Biochemist: How does a small protein hold on to a surface where greasy side chains lie among charged ones and exposed backbone? It has to cover the first without stranding the others away from water. Here the surface belongs to the bacteriophage/plasmid primase P4 C-terminal domain-containing protein of Tumebacillus avium, and the binder is an 84-residue miniprotein.

Target: MSVGKNQKGDVYLGNNSKKKNKKQRFQSPREKYWKDGQFSPRLLALDIMNNHLTVLYKNGSLYWYDKGVYKLGGEVHFKNVALRLLEDEFRKDRIEQAMYWVKHNSDYSMDMHDYDDHLINVANGLLNWKTGELLSHTKERLSTIQLPVTYDPAVYRIMKMQNVAA

Starting binder: SIEEEKEKYKRFNRKLKPRFEKAIVLIDEVLDDKKGKGKKDKEKDKLKKALNSVAKQMKEDYKAEFGKDVSPDAFEPDFSELDN

The two are predicted to dock like this:
């Protein structure tokens, strides 16, 4: 791996060294994101997208899925991720190029699903307000609003939601 | 028609969700305030007033969309769950 030495003389490798299957050290940004001596925005973008779910909304905003909800601000969030992944190799143009790739390879959506059904997104799941059942969060529902509360069945009983239709 | 009923239901859901979300937040705030002590009379009155207001709005939304009143005790908060 790299030529660097650490605490006990162990090395973390990451230079121009060849790709040897037996290495168990961290790869440097140059080893991960360069191809034929040139920076590849695509390789960095793919690394980002392999670990994150994103949606490009019709107004150009990038959303990212986290803990049961699609959050706004994905472009800034992932620029910061890209900065950390590039370490000392960061440059604004490299980050911008990778982000262009991320945005245009994200799934595109005209609409979010916050109001199209009877589910309410809470911290511990998707509440079916018609039945009182709590379902697991799912990336398949484009939820952008999550209440910062843990659902308690008492809420459904207190409001007598079950009695709406006689 | 079937399509007209589906649209009424969707419009009602769009109105109902923010009402129910507000009720969840209000109830959670009261339950969170119970850590280590009971509710004060002023806090109980504030919650009952807010929940009754939300309940009134839900009933109005239902009538506006479906042209009829909800069942007599629907959307009537059960304060016994909060008083215990």
């Amino acid at each position: 791996m790299s030529v660097g030495k650490n605490q006990k003389g162990d090395v973390y490798l990451g230079n121009n060294s060849k790709k040897k299957n037996k290495k168990q050290r961290f790869q440097s940004p140059r080893e991960k994101y360069w191809k034929d001596g040139q920076f590849s925005p695509r390789l960095l973008a793919l690394d980002i997208m392999n670990n994150h779910l994103t949606v490009l909304y019709k107004n150009g905003s990038l959303y990212w899925y986290d803990k049961g909800v699609y959050k706004l601000g994905g472009e800034v969030h992932f620029k910061n991720v890209a900065l950390r992944l590039l370490e000392d190799e960061f440059r604004k143009d490299r980050i911008e190029q990778a982000m262009y790739w991320v945005k245009h390879n994200s799934d595109y959506s005209m609409d979010m699903h916050d109001y199209d059904d009877h589910l309410i997104n809470v911290a511990n799941g998707l509440l079916n307000w018609k039945t009182g059942e709590l379902l697991s969060h799912t990336k398949e529902r484009l939820s952008t609003i999550q209440l910062p509360v843990t659902y308690d069945p008492a809420v459904y009983r207190i409001m007598k939601m079950q009695n709406v239709a006689a | 028609s079937i399509e007209e009923e589906k649209e009424k239901y969707k419009r009602f859901n769009r109105k109902l969700k923010p009402r129910f979300e507000k009720a969840i937040v209000l109830i959670d705030e009261v339950l969170d305030d119970k850590k280590g002590k009971g509710k004060k009379d002023k806090e109980k009155d504030k919650l009952k007033k807010a929940l009754n207001s939300v309940a009134k709005q839900m009933k109005e939304d239902y009538k506006a969309e479906f042209g009829k009143d909800v069942s007599p005790d629907a959307f009537e908060p059960d304060f016994s769950e909060l008083d215990n």

Structural biologist: All the structures and binding effects here are calculated, and only experiments could confirm them. Every residue we discuss that is numbered above 100 is the target's; the rest are the binder's.

Biochemist: The first step is Leu16 to Trp, in the binder's first helix, where the leucine rests against the target's Trp129.

Structural biologist: Predicted affinity is much lower, and the variant cannot be placed reliably. An indole is probably too bulky for the space that leucine fills. The starting sequence remains our working design.

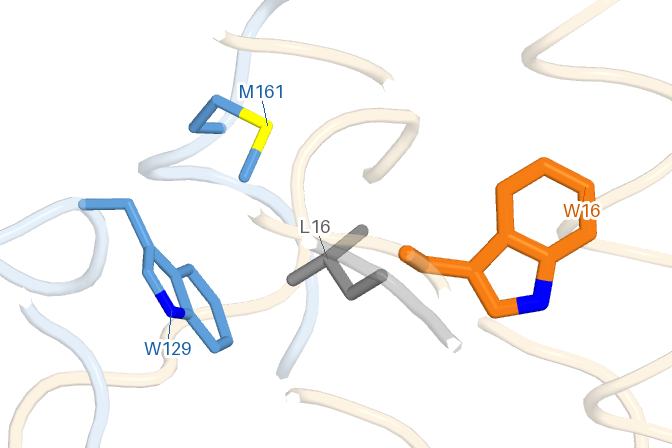
Leu16 to Trp, overlaid on the earlier pose near Trp129 and Met161, with the old side chain gray, the new one orange and target residues blue. Here and below, any dashes link polar atoms that lie close in one sampled model; the text goes by what most predictions agree on, which may be fewer bonds.

Biochemist: What about Asp28 to Tyr with Tyr62 to Lys? Asp28 grazes Val149, while Tyr62, in the second helix, lies against Val164.

Structural biologist: The pair lowers predicted affinity and is dropped. With no trustworthy pose, I can only suggest that lysine covers Val164 poorly or that the new tyrosine crowds Val149.

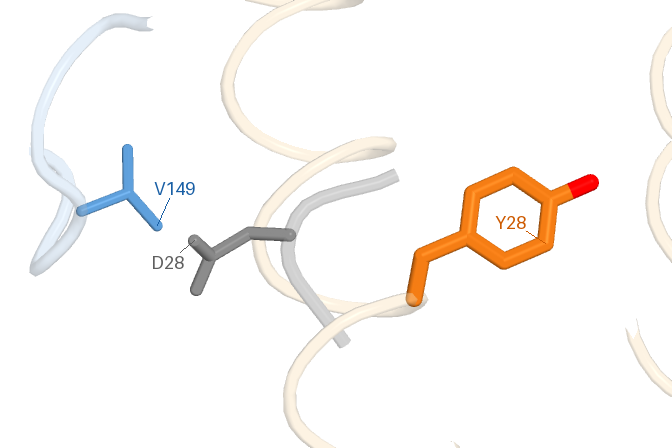
Asp28 to Tyr, overlaid on the earlier pose beside Val149.

Biochemist: Next come Leu16 to Thr, Ile27 to Asp and Glu76 to Arg. Leu16 meets Trp129, Ile27 meets Val155 and Ile158, and Glu76, in a loop, skims Ile158, Met159 and Lys160.

Structural biologist: Predicted affinity is far lower, so none is kept. The binding geometry becomes uncertain. A carboxylate against hydrophobic side chains is a plausible cost, since it must shed water without gaining a partner, but the other edits may contribute.

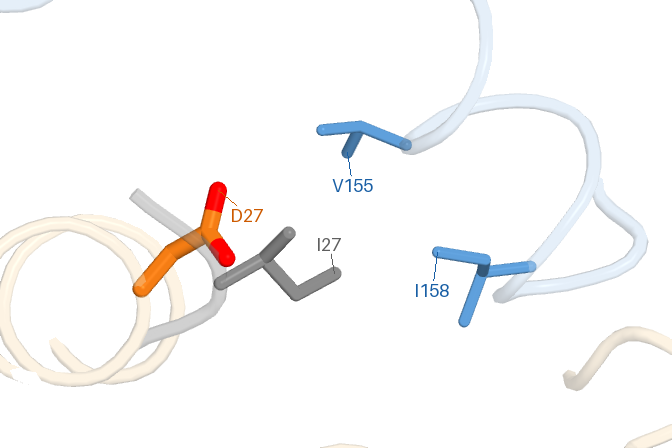
Ile27 to Asp, overlaid on the earlier pose near Val155 and Ile158.

Biochemist: Now Phe20 to Trp, Glu21 to Ile and Asp32 to Val. In the first helix, Phe20 contacts Ile120, Leu127, Val155 and Met161, and Glu21 leans on Leu147. Asp32, in a loop, has no lasting partner.

Structural biologist: Predicted affinity is higher, and this becomes the working design. The binder settles differently: Trp20 lies among Trp129, Val155, Tyr156, Met159 and Met161, Ile21 covers Ile120 and Leu147, and Val32 reaches Thr150 and Asp152. Elsewhere, Lys17 trades Tyr115 and the Asp114 backbone for Trp129, Arg14 leaves Tyr115, and Phe79 finds Ile158. Replacing acids beside a leucine and an aspartate makes chemical sense, though no single edit can take the credit.

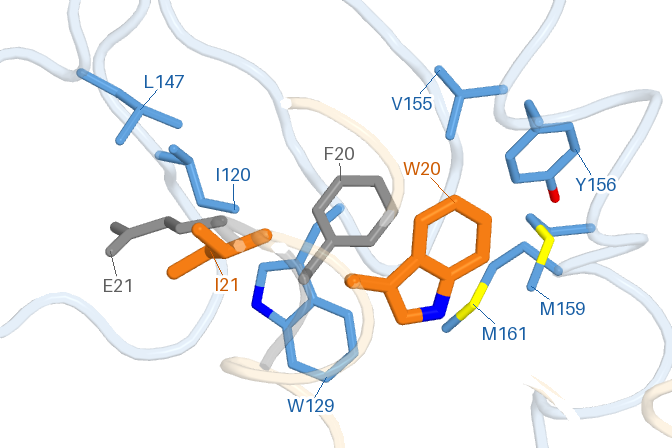
Phe20 to Trp and Glu21 to Ile, with Ile120, Trp129, Leu147, Val155 and Met161.

Biochemist: Suppose the only edit is Trp20 to Val, within that cluster around Trp129 and Val155?

Structural biologist: That gives much lower predicted affinity and no dependable placement. Valine is hydrophobic but short, and presumably cannot span the cluster as a ring does. Trp20 stays.

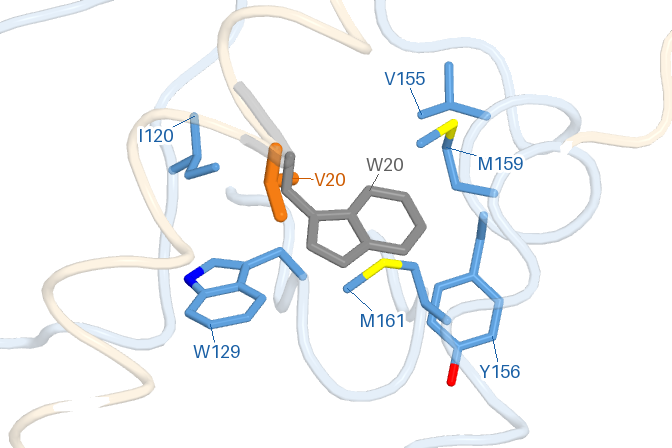
Trp20 to Val amid Trp129, Val155, Tyr156 and Met161.

Biochemist: And Ala74 to Val? This loop alanine makes no consistent contact in the working design.

Structural biologist: Here predicted affinity is higher, so Val74 is carried forward. It only brushes Gln162 and Val164, while Tyr9 gains a hydrogen bond to the Ala166 backbone. Perhaps valine steadies the loop; such light contact doesn't explain much.

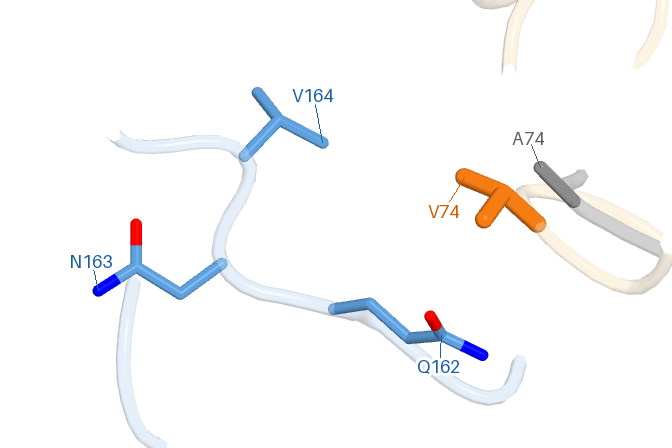
Ala74 to Val beside Gln162, Asn163 and Val164.

Biochemist: In the same loop, Glu76 to Lys reverses a charge at the fringe of Ile158 and Lys160.

Structural biologist: Predicted affinity is lower, and we keep the glutamate. Lys76 remains just as peripheral. Ala23 gains Met159 and Glu81 lies closer against Arg157, but Tyr9 loses its bond to Ala166 and Ile24 leaves Tyr151. Repulsion from Lys160 is possible, though the contacts don't establish it.

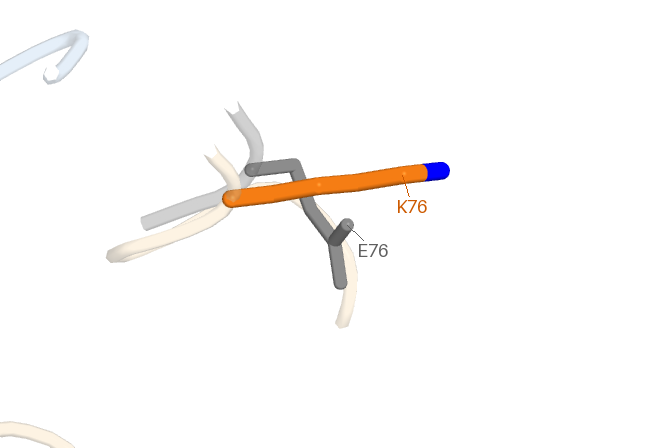
Glu76 to Lys, with no target residue near enough to be drawn.

Biochemist: The next step combines Trp20 to Asn with Ile24 to Ala. Trp20 sits in its cluster, and Ile24, a helical turn along, touches Leu127 and Tyr151.

Structural biologist: Both are discarded, because predicted affinity is much lower. No convincing complex emerges. A small amide and a methyl group probably leave too much of this hydrophobic stretch uncovered.

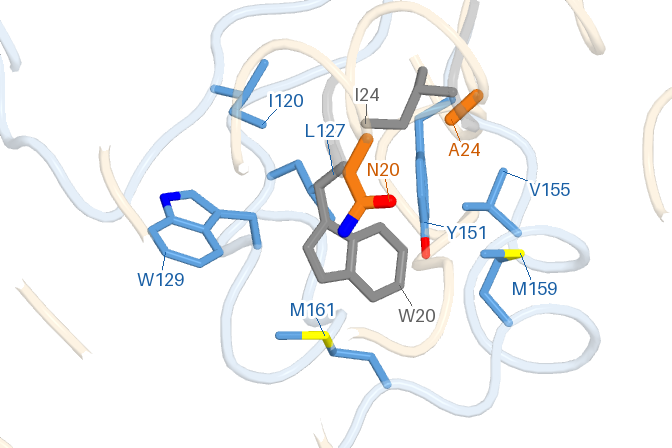
Trp20 to Asn and Ile24 to Ala, overlaid on the earlier pose near Leu127, Trp129, Tyr151 and Val155.

Biochemist: How about Lys17 to Arg, Ile21 to Thr and Asp73 to Leu? Lys17 hydrogen-bonds to the Asp117 backbone and lies along Ile120 and Trp129. Ile21 covers Ile120 and Leu147, and Asp73 forms a salt bridge with Lys160.

Structural biologist: Predicted affinity is far lower, leaving the working design unchanged and the variant's position unresolved. Arginine keeps the charge but alters its geometry, threonine offers less hydrophobic surface, and leucine cannot form the salt bridge. Any of these could matter.

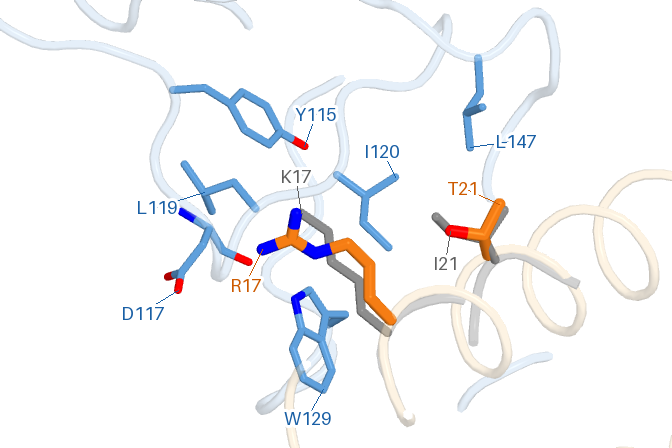
Lys17 to Arg and Ile21 to Thr, overlaid on the earlier pose near Asp117, Ile120, Trp129 and Leu147.

Biochemist: Take Lys17 to Leu, Ile27 to Val and Asp28 to Lys. Lys17 has those same partners, Ile27 touches Val155, and Asp28 now rests on Val149 and hydrogen-bonds to the Thr150 backbone.

Structural biologist: This set has much lower predicted affinity and is set aside. There is no reliable pose to inspect, but leucine cannot donate lysine's hydrogen bond, and lysine is unlikely to reproduce the aspartate's. The effect of Val27 can't be separated from theirs.

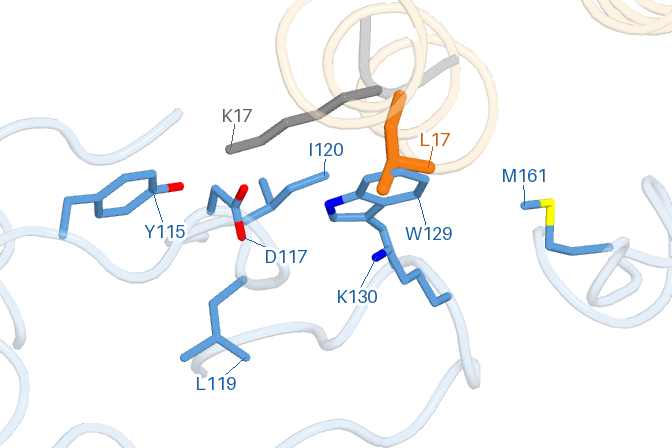
Lys17 to Leu, overlaid on the earlier pose near Asp117, Ile120 and Trp129.

Biochemist: Then Glu5 to Asp, Ile24 to Val and Asp28 to Glu, each a difference of one carbon. Glu5 has no regular partner, Ile24 meets Leu127 and Tyr151, and Asp28 meets Val149 and the Thr150 backbone.

Structural biologist: Predicted affinity is lower, so we leave these behind. Asp5 is still unengaged, and Val24 keeps Tyr151 but exchanges Leu127 for Val155. Glu28 touches Val149 and Thr150 without the hydrogen bond, and Tyr9's bond to Ala166 also goes. Side-chain length may matter even when the chemistry is conserved.

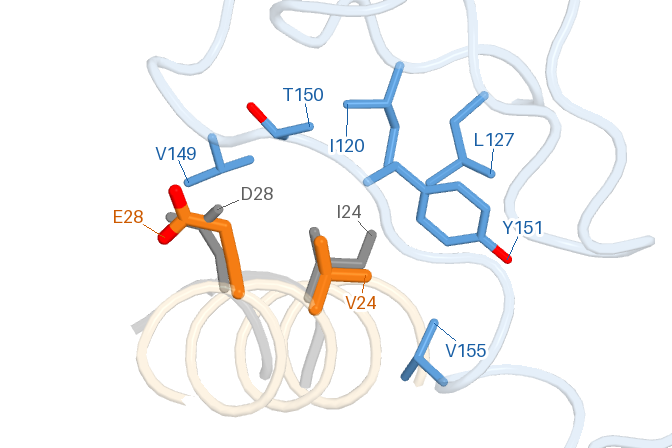
Ile24 to Val and Asp28 to Glu, with Leu127, Val149, Thr150, Tyr151 and Val155.

Biochemist: What happens with Tyr9 to Arg, Ile24 to Ala and Leu51 to Ile? Tyr9 lies along Val164, Ala165 and Ala166, hydrogen-bonding to the backbone there. Ile24 contacts Leu127 and Tyr151, and Leu51, in the second helix, contacts Met159.

Structural biologist: Predicted affinity is much lower, and none is adopted. The docking is too uncertain to read. Removing a ring, shortening a side chain and moving a branch could each disturb a different hydrophobic patch.

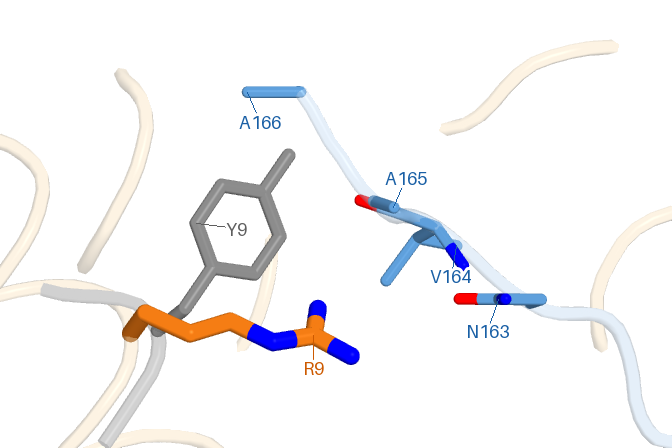
Tyr9 to Arg, overlaid on the earlier pose beside Val164, Ala165 and Ala166.

Biochemist: Consider Trp20 to Leu with Val74 to Leu. The tryptophan touches Trp129, Val155, Tyr156 and Met161; the valine just reaches Gln162 and Val164.

Structural biologist: With far lower predicted affinity and no settled pose, the pair is dropped. Leu20 probably lacks the broad, flat face this cluster suits, although Leu74 may share the blame.

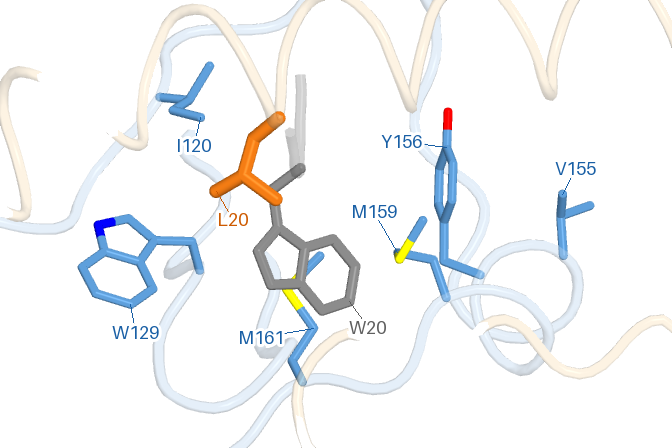
Trp20 to Leu among Trp129, Val155, Tyr156 and Met161.

Biochemist: And Lys17 to Leu with Trp20 to Asn? Both old residues touch Trp129, with Lys17 also bonding to the Asp117 backbone and Trp20 extending to Val155, Tyr156 and Met161.

Structural biologist: Again predicted affinity is much lower, and the working design stands. No credible arrangement appears, plausibly because a hydrogen bond and an aromatic contact are removed together.

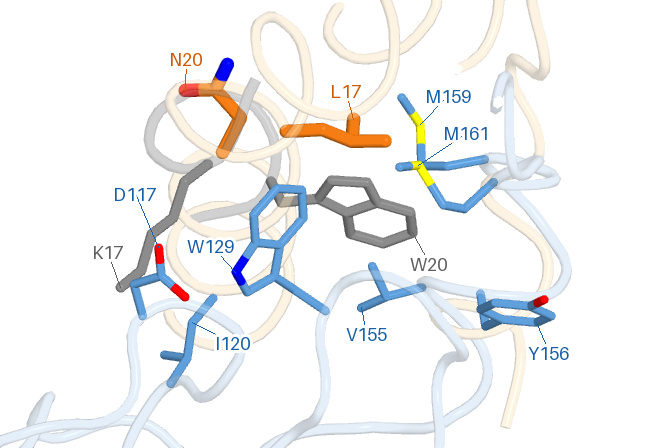
Trp20 to Asn and Lys17 to Leu, overlaid on the earlier pose near Asp117, Trp129 and Val155.

Biochemist: Now Trp20 to Phe, in the same cluster, with Ile27 to Val, where the isoleucine touches Val155.

Structural biologist: Predicted affinity is higher, making this the working design. Phe20 keeps Trp129, Val155, Tyr156 and Met161, and Val27 touches Asp152 as well as Val155. Glu81 gains Ala154, while Ile24 loses Leu127 and Tyr9 loses its bond to Ala166. A smaller ring evidently suffices, and the helix may seat more comfortably, but either edit could be responsible.

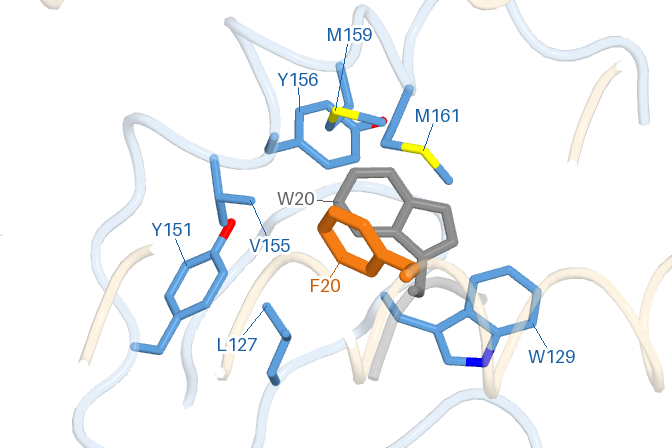
Trp20 to Phe, with Trp129, Val155, Tyr156 and Met161.

Biochemist: What of Val54 to Leu, Ala55 to Leu and Glu81 to Met? In the second helix, Val54 rests on Met159 and Ala55 grazes it. Glu81, in the binder's tail, touches Ala154 and forms a salt bridge with Arg157.

Structural biologist: Predicted affinity is much lower, so these are not kept. Leu55 now presses on Met159, but Leu54 hardly reaches it, and Leu51 and Pro77 lose it. Phe20 gains Tyr151 and Met159. Met81 touches Ala154 and Arg157 but cannot pair with the charge. Crowding around Met159 and the missing salt bridge are both plausible causes.

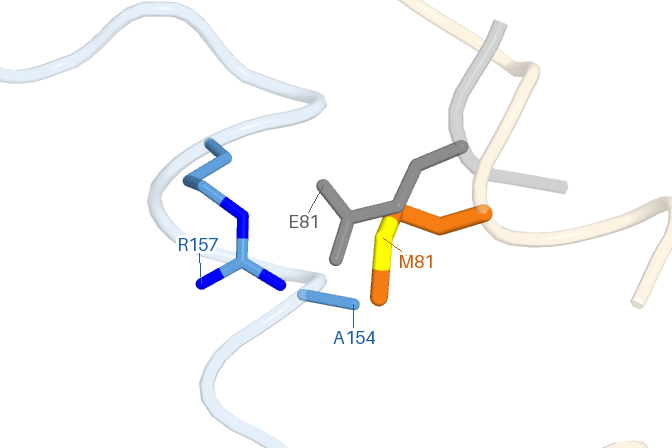
Glu81 to Met beside Ala154 and Arg157.

Biochemist: Which design comes out best overall?

Structural biologist: The one with Glu21 to Ile, Ile27 to Val, Asp32 to Val and Ala74 to Val, and phenylalanine back at position 20. Its predicted affinity is much higher than the start's, and its interface is modelled with confidence.

Final binder: SIEEEKEKYKRFNRKLKPRFIKAIVLVDEVLVDKKGKGKKDKEKDKLKKALNSVAKQMKEDYKAEFGKDVSPDVFEPDFSELDN

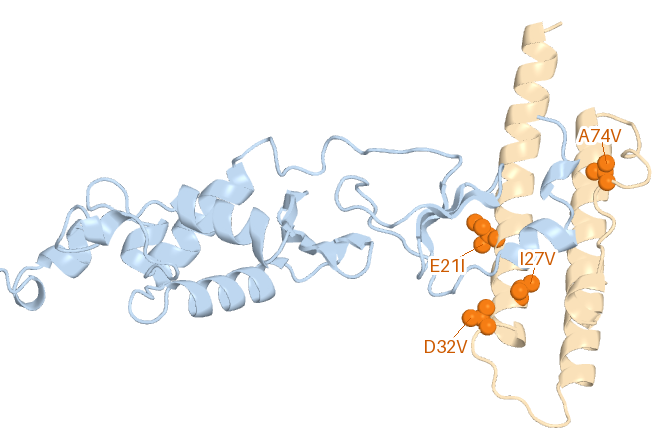
The final complex, with the target pale blue, the binder pale orange and side chains that differ from the start as orange spheres.

Biochemist: So what does this target want from a binder?

Structural biologist: The predictions favor a hydrophobic face on the first helix, centered on an aromatic ring at binder position 20 against the target's Trp129, Val155, Tyr156 and Met161. Around it go medium-sized aliphatic side chains: Leu16 on Trp129, Ile21 on Ile120 and Leu147, Ile24 on Tyr151 and Val27 on Val155, with valines at loop positions 32 and 74. Leu51, Val54 and Met58 surround the target's Met159, while Phe79 and Leu82 cover Ile158.

They also favor keeping the polar links: Lys17 to the Asp117 backbone, Asp28 to the Thr150 backbone, Asp78 backbone to backbone with Ile158, and Glu81 to Arg157. The clearest things to avoid are tryptophan at 16, a small side chain at 20 and lysine at 76. Less certainly, since these edits came in groups, the predictions argue against shortening Ile24, placing an acid at 27 or adding bulk around Met159.